**Client:** What surface does this minibinder cover on its target, the ribosomal protein L11 methyltransferase from Alphaproteobacteria?

Target sequence: MILAEAQDIQISEHPIDAMEKLAAAYEWPSERGTEDDMNICVSGKYCDLHMAISWRSDLGGLHLACVLDTKVPTAKRNDVCDLIAQINEQLWLGHFDIWSGDGAVLFRNTLMVSGEGLSETQCEGLLNHAVTTCEQFFPAFQYLIWAGHDAQRALEVCMFETKGDA

Starting binder: MTEAEIQEIADAAIEVYRAAYRELRRRHGGAPEWDIKEEAMRQGFLRQIEVVEELGGTNQEFLDAMAEFMKEFRR

**Consultant:** It covers a largely hydrophobic helical patch, including target F138, P139, Y143, W146 and V157, and the neighboring stretch from G44 to D48. All structures and outcomes here are computational predictions about that interface, not measurements.

**Client:** Would a binder with F45L outcompete the starting design?

**Consultant:** No, it is predicted to lose heavily. Binder F45, in helix 2, lies against target Q142, Y143 and W146. With leucine, no reliable binding pose emerges, suggesting that this aromatic surface needs a broad ring.

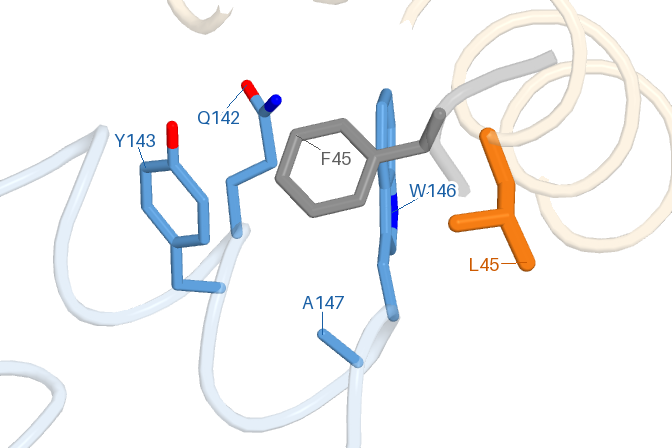
F45L beside target Q142, Y143 and W146, with the old side chain gray, the new one orange and target residues blue. The close-ups each come from a single predicted structure, whose polar contacts are dashed; some don't hold up in repeat predictions, and the text doesn't count them.

**Client:** With E38D and R74L, would the binder hold on more firmly?

**Consultant:** No, far less firmly, by prediction. Binder E38 only grazes target W146, but loop residue R74 hydrogen-bonds to target G44's backbone and forms a salt bridge with D48. Leucine can do neither, though either substitution could explain the uncertain pose.

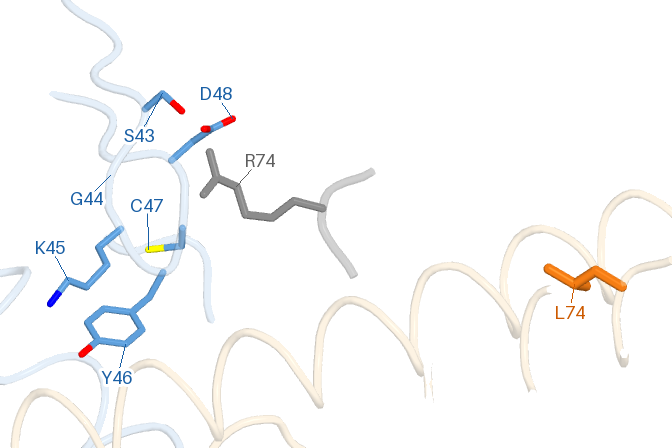
R74L overlaid on the earlier pose, near target G44, C47 and D48.

**Client:** Would N59M with Q60Y help or hurt?

**Consultant:** Hurt badly, the predictions say. In helix 3, binder N59 hydrogen-bonds to target E156's backbone, while Q60 skims target F160. The variant has no convincing placement, perhaps because methionine cannot donate that bond.

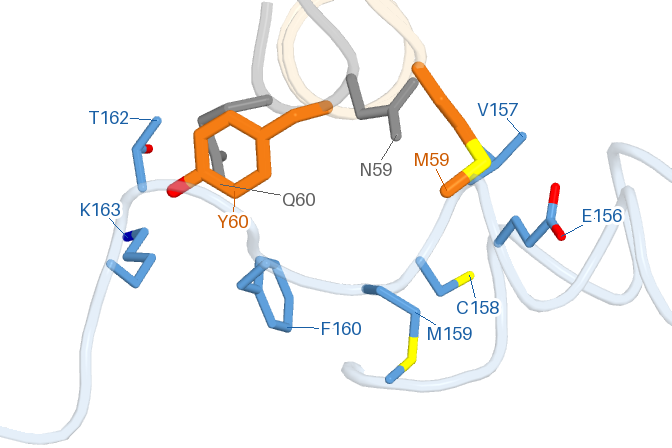
N59M and Q60Y on the earlier pose, near target E156, V157 and F160.

**Client:** Would M66F outcompete the starting design?

**Consultant:** Yes, it is predicted to, and it becomes the best design so far. Methionine at this helix 3 position touches target Y46 and P139. Phenylalanine keeps both and reaches F138 and Q142, so its larger, rigid ring probably fills the space better.

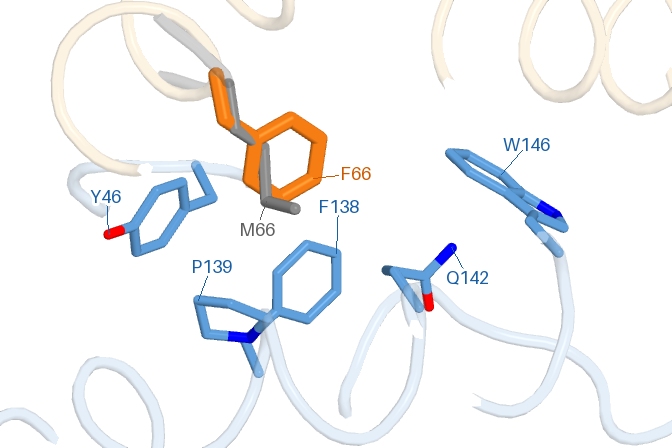
M66F among target Y46, F138, P139 and Q142.

**Client:** Would adding F45I and I49F give a firmer hold?

**Consultant:** No, the predicted hold is much weaker. Binder F45 and I49 both rest on target Y143, and swapping them leaves no dependable pose. The composition is unchanged, so where the ring sits seems to matter.

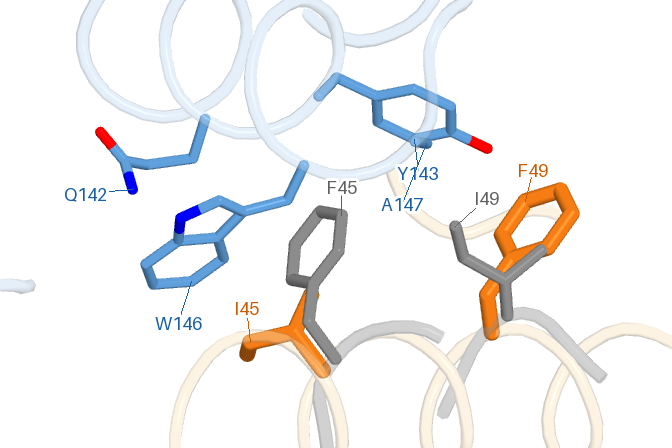
F45I and I49F on the earlier pose, beside target Y143 and W146.

**Client:** Would W34D with M41G help or hurt?

**Consultant:** The pair is expected to hurt greatly. In helix 2, binder W34 brushes target D69 and K71, and M41 leans on target W146. The variant cannot be placed reliably. Aspartate might repel D69, while glycine removes a packing side chain and may loosen the helix.

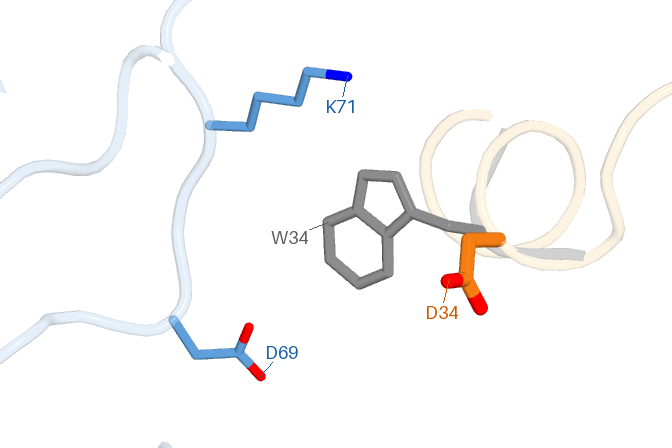
W34D on the earlier pose, near target D69 and K71.

**Client:** Would W34R with N59Y beat the best design so far?

**Consultant:** No, it is predicted to fall far behind, with no settled pose. Binder W34's contacts are light, whereas N59 bonds to target E156 and touches V157. Tyrosine may be too bulky there, but this trial cannot separate the two substitutions.

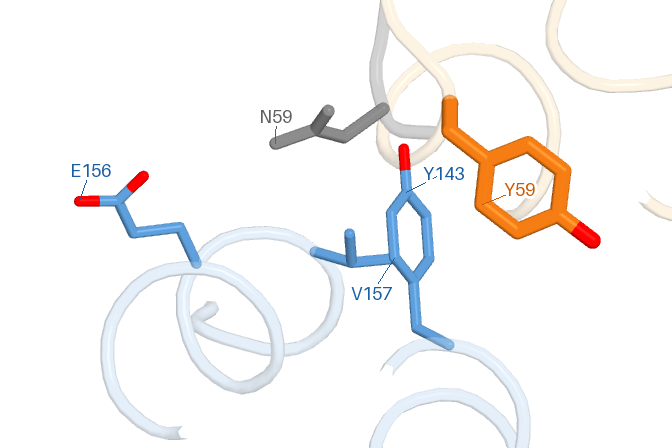
N59Y on the earlier pose, near target Y143, E156 and V157.

**Client:** With E38D alone, would the grip be firmer?

**Consultant:** No, the modelled grip is far weaker. Binder E38 only just reaches target K71 and W146, yet shortening it, with the charge intact, leaves the pose uncertain. Those faint contacts do not explain so large a loss.

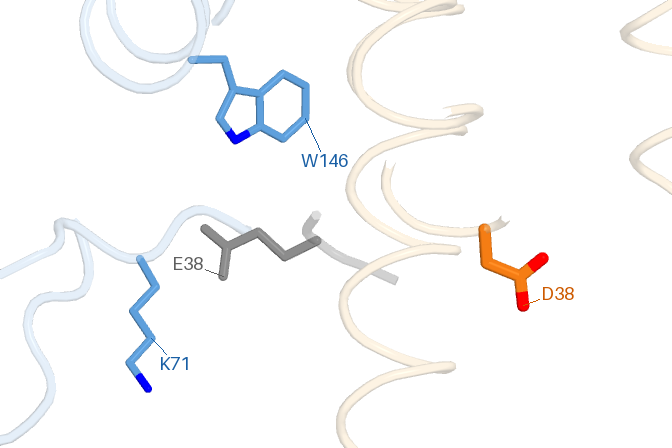
E38D on the earlier pose, near target K71 and W146.

**Client:** Would F45L with F66Q help or hurt?

**Consultant:** Hurt severely, by prediction. The binder gives up one ring against target Y143 and W146 and another against Y46, F138 and P139, and no clear pose remains. F45L is costly alone in the starting design, and polar glutamine probably suits this hydrophobic patch poorly.

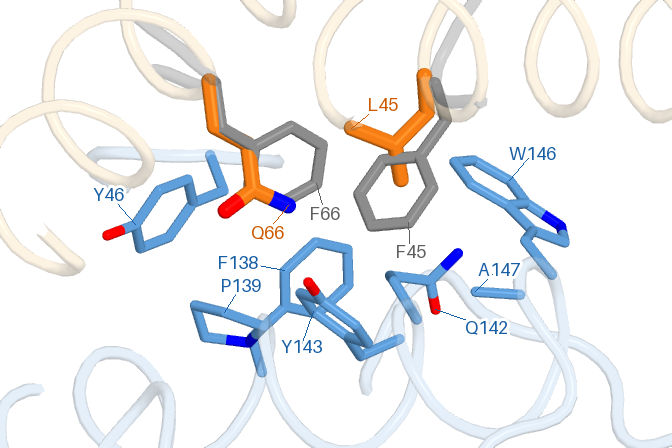
F66Q and F45L on the earlier pose, with target Y46, F138, Y143 and W146.

**Client:** Would L63H with R74Y outcompete the best design so far?

**Consultant:** No, it is expected to lose by a wide margin. Binder L63 nestles against target P139, V157 and F160, while R74 hydrogen-bonds to target S43 and G44. The variant's placement is unresolved. Histidine may be too polar for its site, and tyrosine is unlikely to reproduce arginine's bonds.

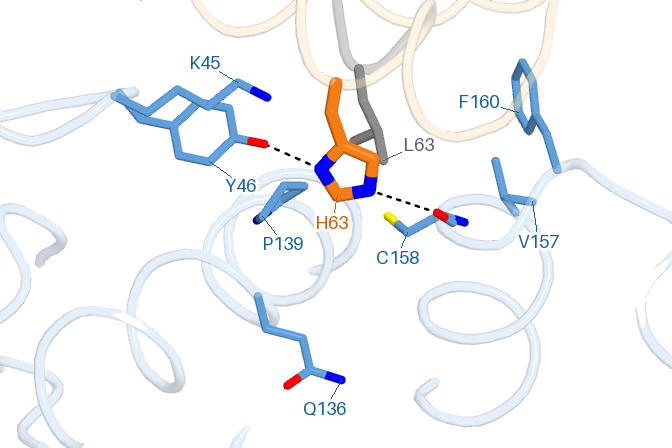
L63H near target P139, V157 and F160.

**Client:** With G57A and E68I, would the binder hold more firmly?

**Consultant:** Yes, far more firmly in the predictions, and both carry forward with F66. Neither position, in a loop and helix 3 respectively, touches the target steadily before or after. Elsewhere, binder W34 now lies against target K71, and binder E38 contacts and hydrogen-bonds to target W146, although F45 loses target Q142. The effect looks indirect, perhaps through a steadier fold, and neither substitution can be credited alone.

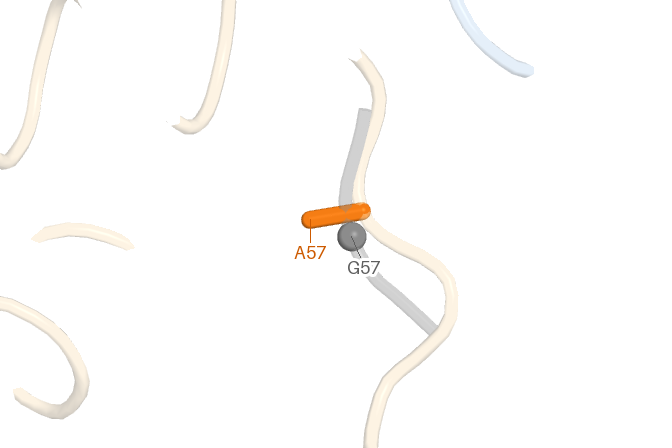
G57A, with no target residue close enough to be drawn.

**Client:** Would F45K with Q60N help or hurt?

**Consultant:** The computed interaction suffers greatly. Binder F45 covers target Y143 and W146, while Q60 merely brushes target F160 and E161. No trustworthy pose results, plausibly because lysine puts a charge where the ring meets aromatic neighbors.

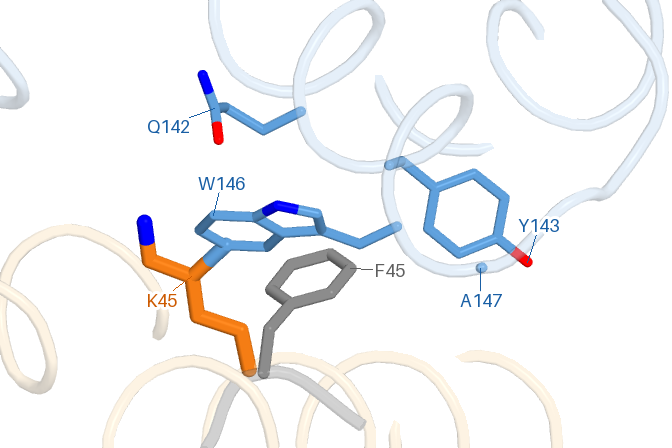
F45K beside target Y143 and W146.

**Client:** Would E38D with V52S outcompete the best design so far?

**Consultant:** Yes, it is predicted to win, and both are kept. Binder D38 retains glutamate's contact and hydrogen bond with target W146, and binder W34 gains a hydrogen bond to target D69. Position 52, in helix 2, has no steady contact either way. Since E38D alone fares so poorly earlier, its effect seems to depend on A57, I68 or S52.

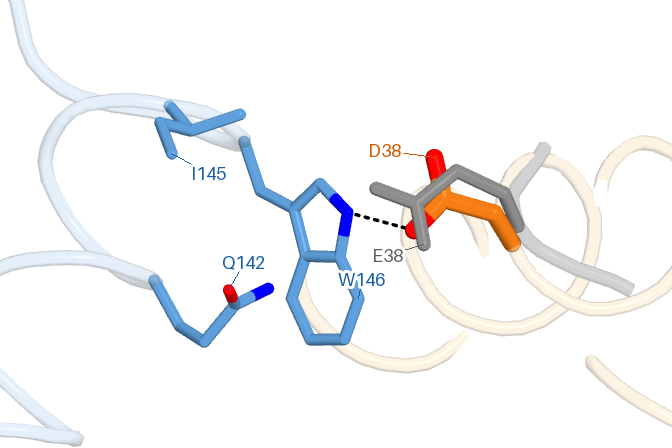
E38D near target Q142, I145 and W146.

**Client:** Would F62T and M70F tighten the hold?

**Consultant:** No, it is expected to loosen greatly. In helix 3, binder F62 rests on target V157, whereas threonine only grazes Y143. Binder F70 keeps methionine's contacts with target Y46, F138 and W146 and adds Q142. However, binder D38 loses target W146 and W34 loses target T70, suggesting that the redistributed bulk disturbs helix 2.

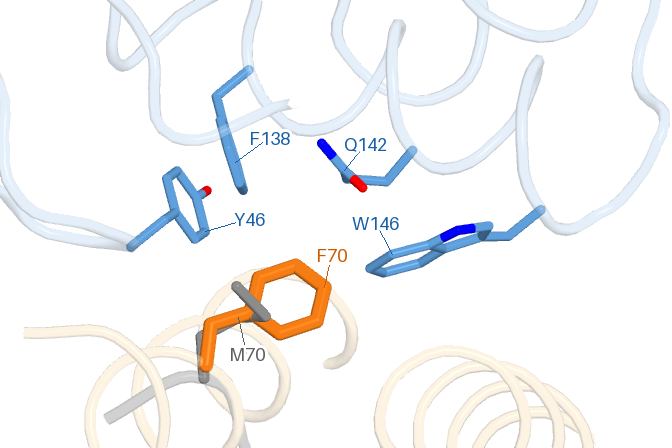
M70F among target Y46, F138, Q142 and W146.

**Client:** Would F62V with K71D help or hurt?

**Consultant:** Hurt, according to the predictions. Valine at binder position 62 also loses target V157 and scarcely reaches Y143, so it is probably too short. K71D removes a glancing contact with target K45. Binder W34 also loses target D69 and T70, and D38 no longer packs against target W146.

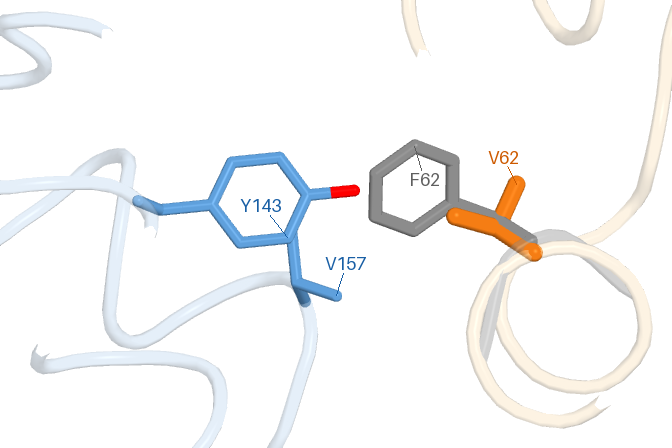
F62V near target Y143 and V157.

**Client:** Would L63I with F66V beat the best design so far?

**Consultant:** No, a heavy loss is predicted. Binder L63 touches target P139 and F160, while F66 spans target Y46, F138, P139, Q142 and W146. The variant has no reliable pose. Valine probably cannot fill the ring's space, and both replacements branch near the backbone, which helices tend to disfavor.

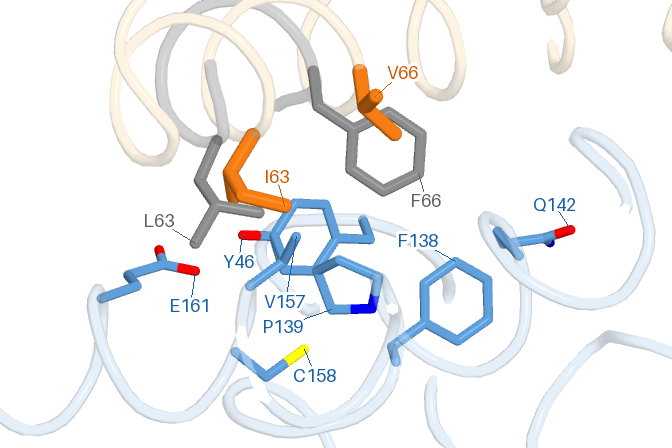
L63I and F66V near target Y46, F138, P139 and V157.

**Client:** With R42I and M70V, would the binder grip more firmly?

**Consultant:** No, much less firmly, as modelled. In helix 2, I42 keeps arginine's contact with target W146. Binder V70, however, retains only target Y46, losing F138 and W146, and the hydrogen bonds from binder W34 and D38 disappear. Methionine's reach probably matters, though R42I may contribute.

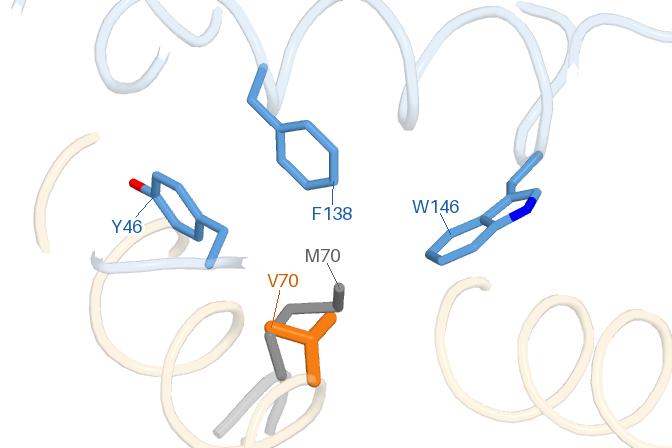
M70V near target Y46, F138 and W146.

**Client:** Would M41Y with R74M help or hurt?

**Consultant:** Hurt greatly, by prediction. Binder Y41 stays against target W146 and adds a hydrogen bond to Q142. Binder M74 keeps target C47 but loses the hydrogen bonds to S43 and G44 and the salt bridge with D48, and binder W34 loses its contacts too. New interactions, including a salt bridge from binder D64 to target K45, apparently cannot compensate.

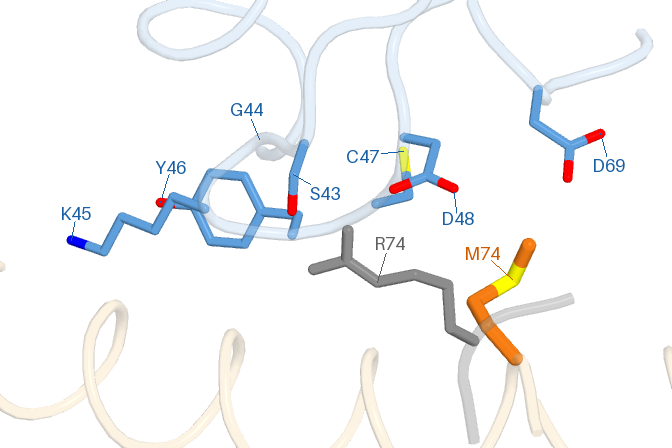
R74M beside target S43, G44, C47 and D48.

**Client:** Which design comes out best overall?

**Consultant:** The one carrying E38D, V52S, G57A, M66F and E68I, which is predicted to bind far better than the start, with a confidently modelled interface.

Final sequence: MTEAEIQEIADAAIEVYRAAYRELRRRHGGAPEWDIKDEAMRQGFLRQIEVSEELGATNQEFLDAFAIFMKEFRR

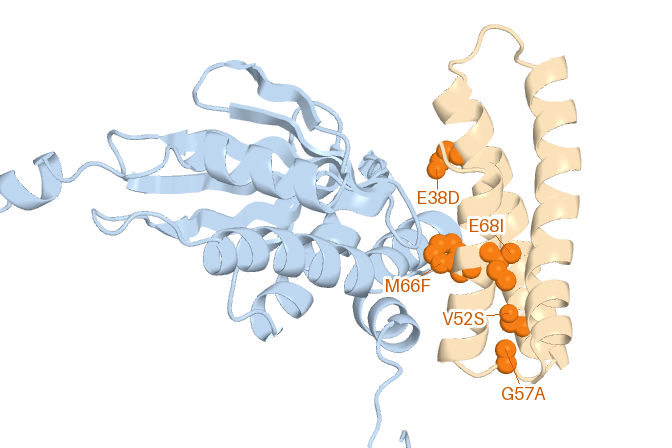
The final complex, with the target pale blue, the binder pale orange and side chains that differ from the start as orange spheres.

**Client:** What does this target want from a binder?

**Consultant:** The predictions favor large hydrophobic side chains at the center. The clearest cases are binder F45 against target Y143 and W146, and binder F66 against target Y46, F138 and P139. Paired substitutions also support keeping binder F62 on target V157, L63 on target P139 and F160, and a long, flexible M70 reaching target F138 and W146.

At the edges, they favor hydrogen-bonding partners: binder N59 for target E156's backbone, R74 for target S43, G44 and D48, W34 for target D69, and an acid at position 38 for target W146. Whether aspartate serves there appears to depend on the rest of the binder, where A57 and I68 together help without steady target contact.

They disfavor smaller or polar replacements for the central rings, and variants that give up the bonds from binder N59 or R74, even when new contacts appear elsewhere.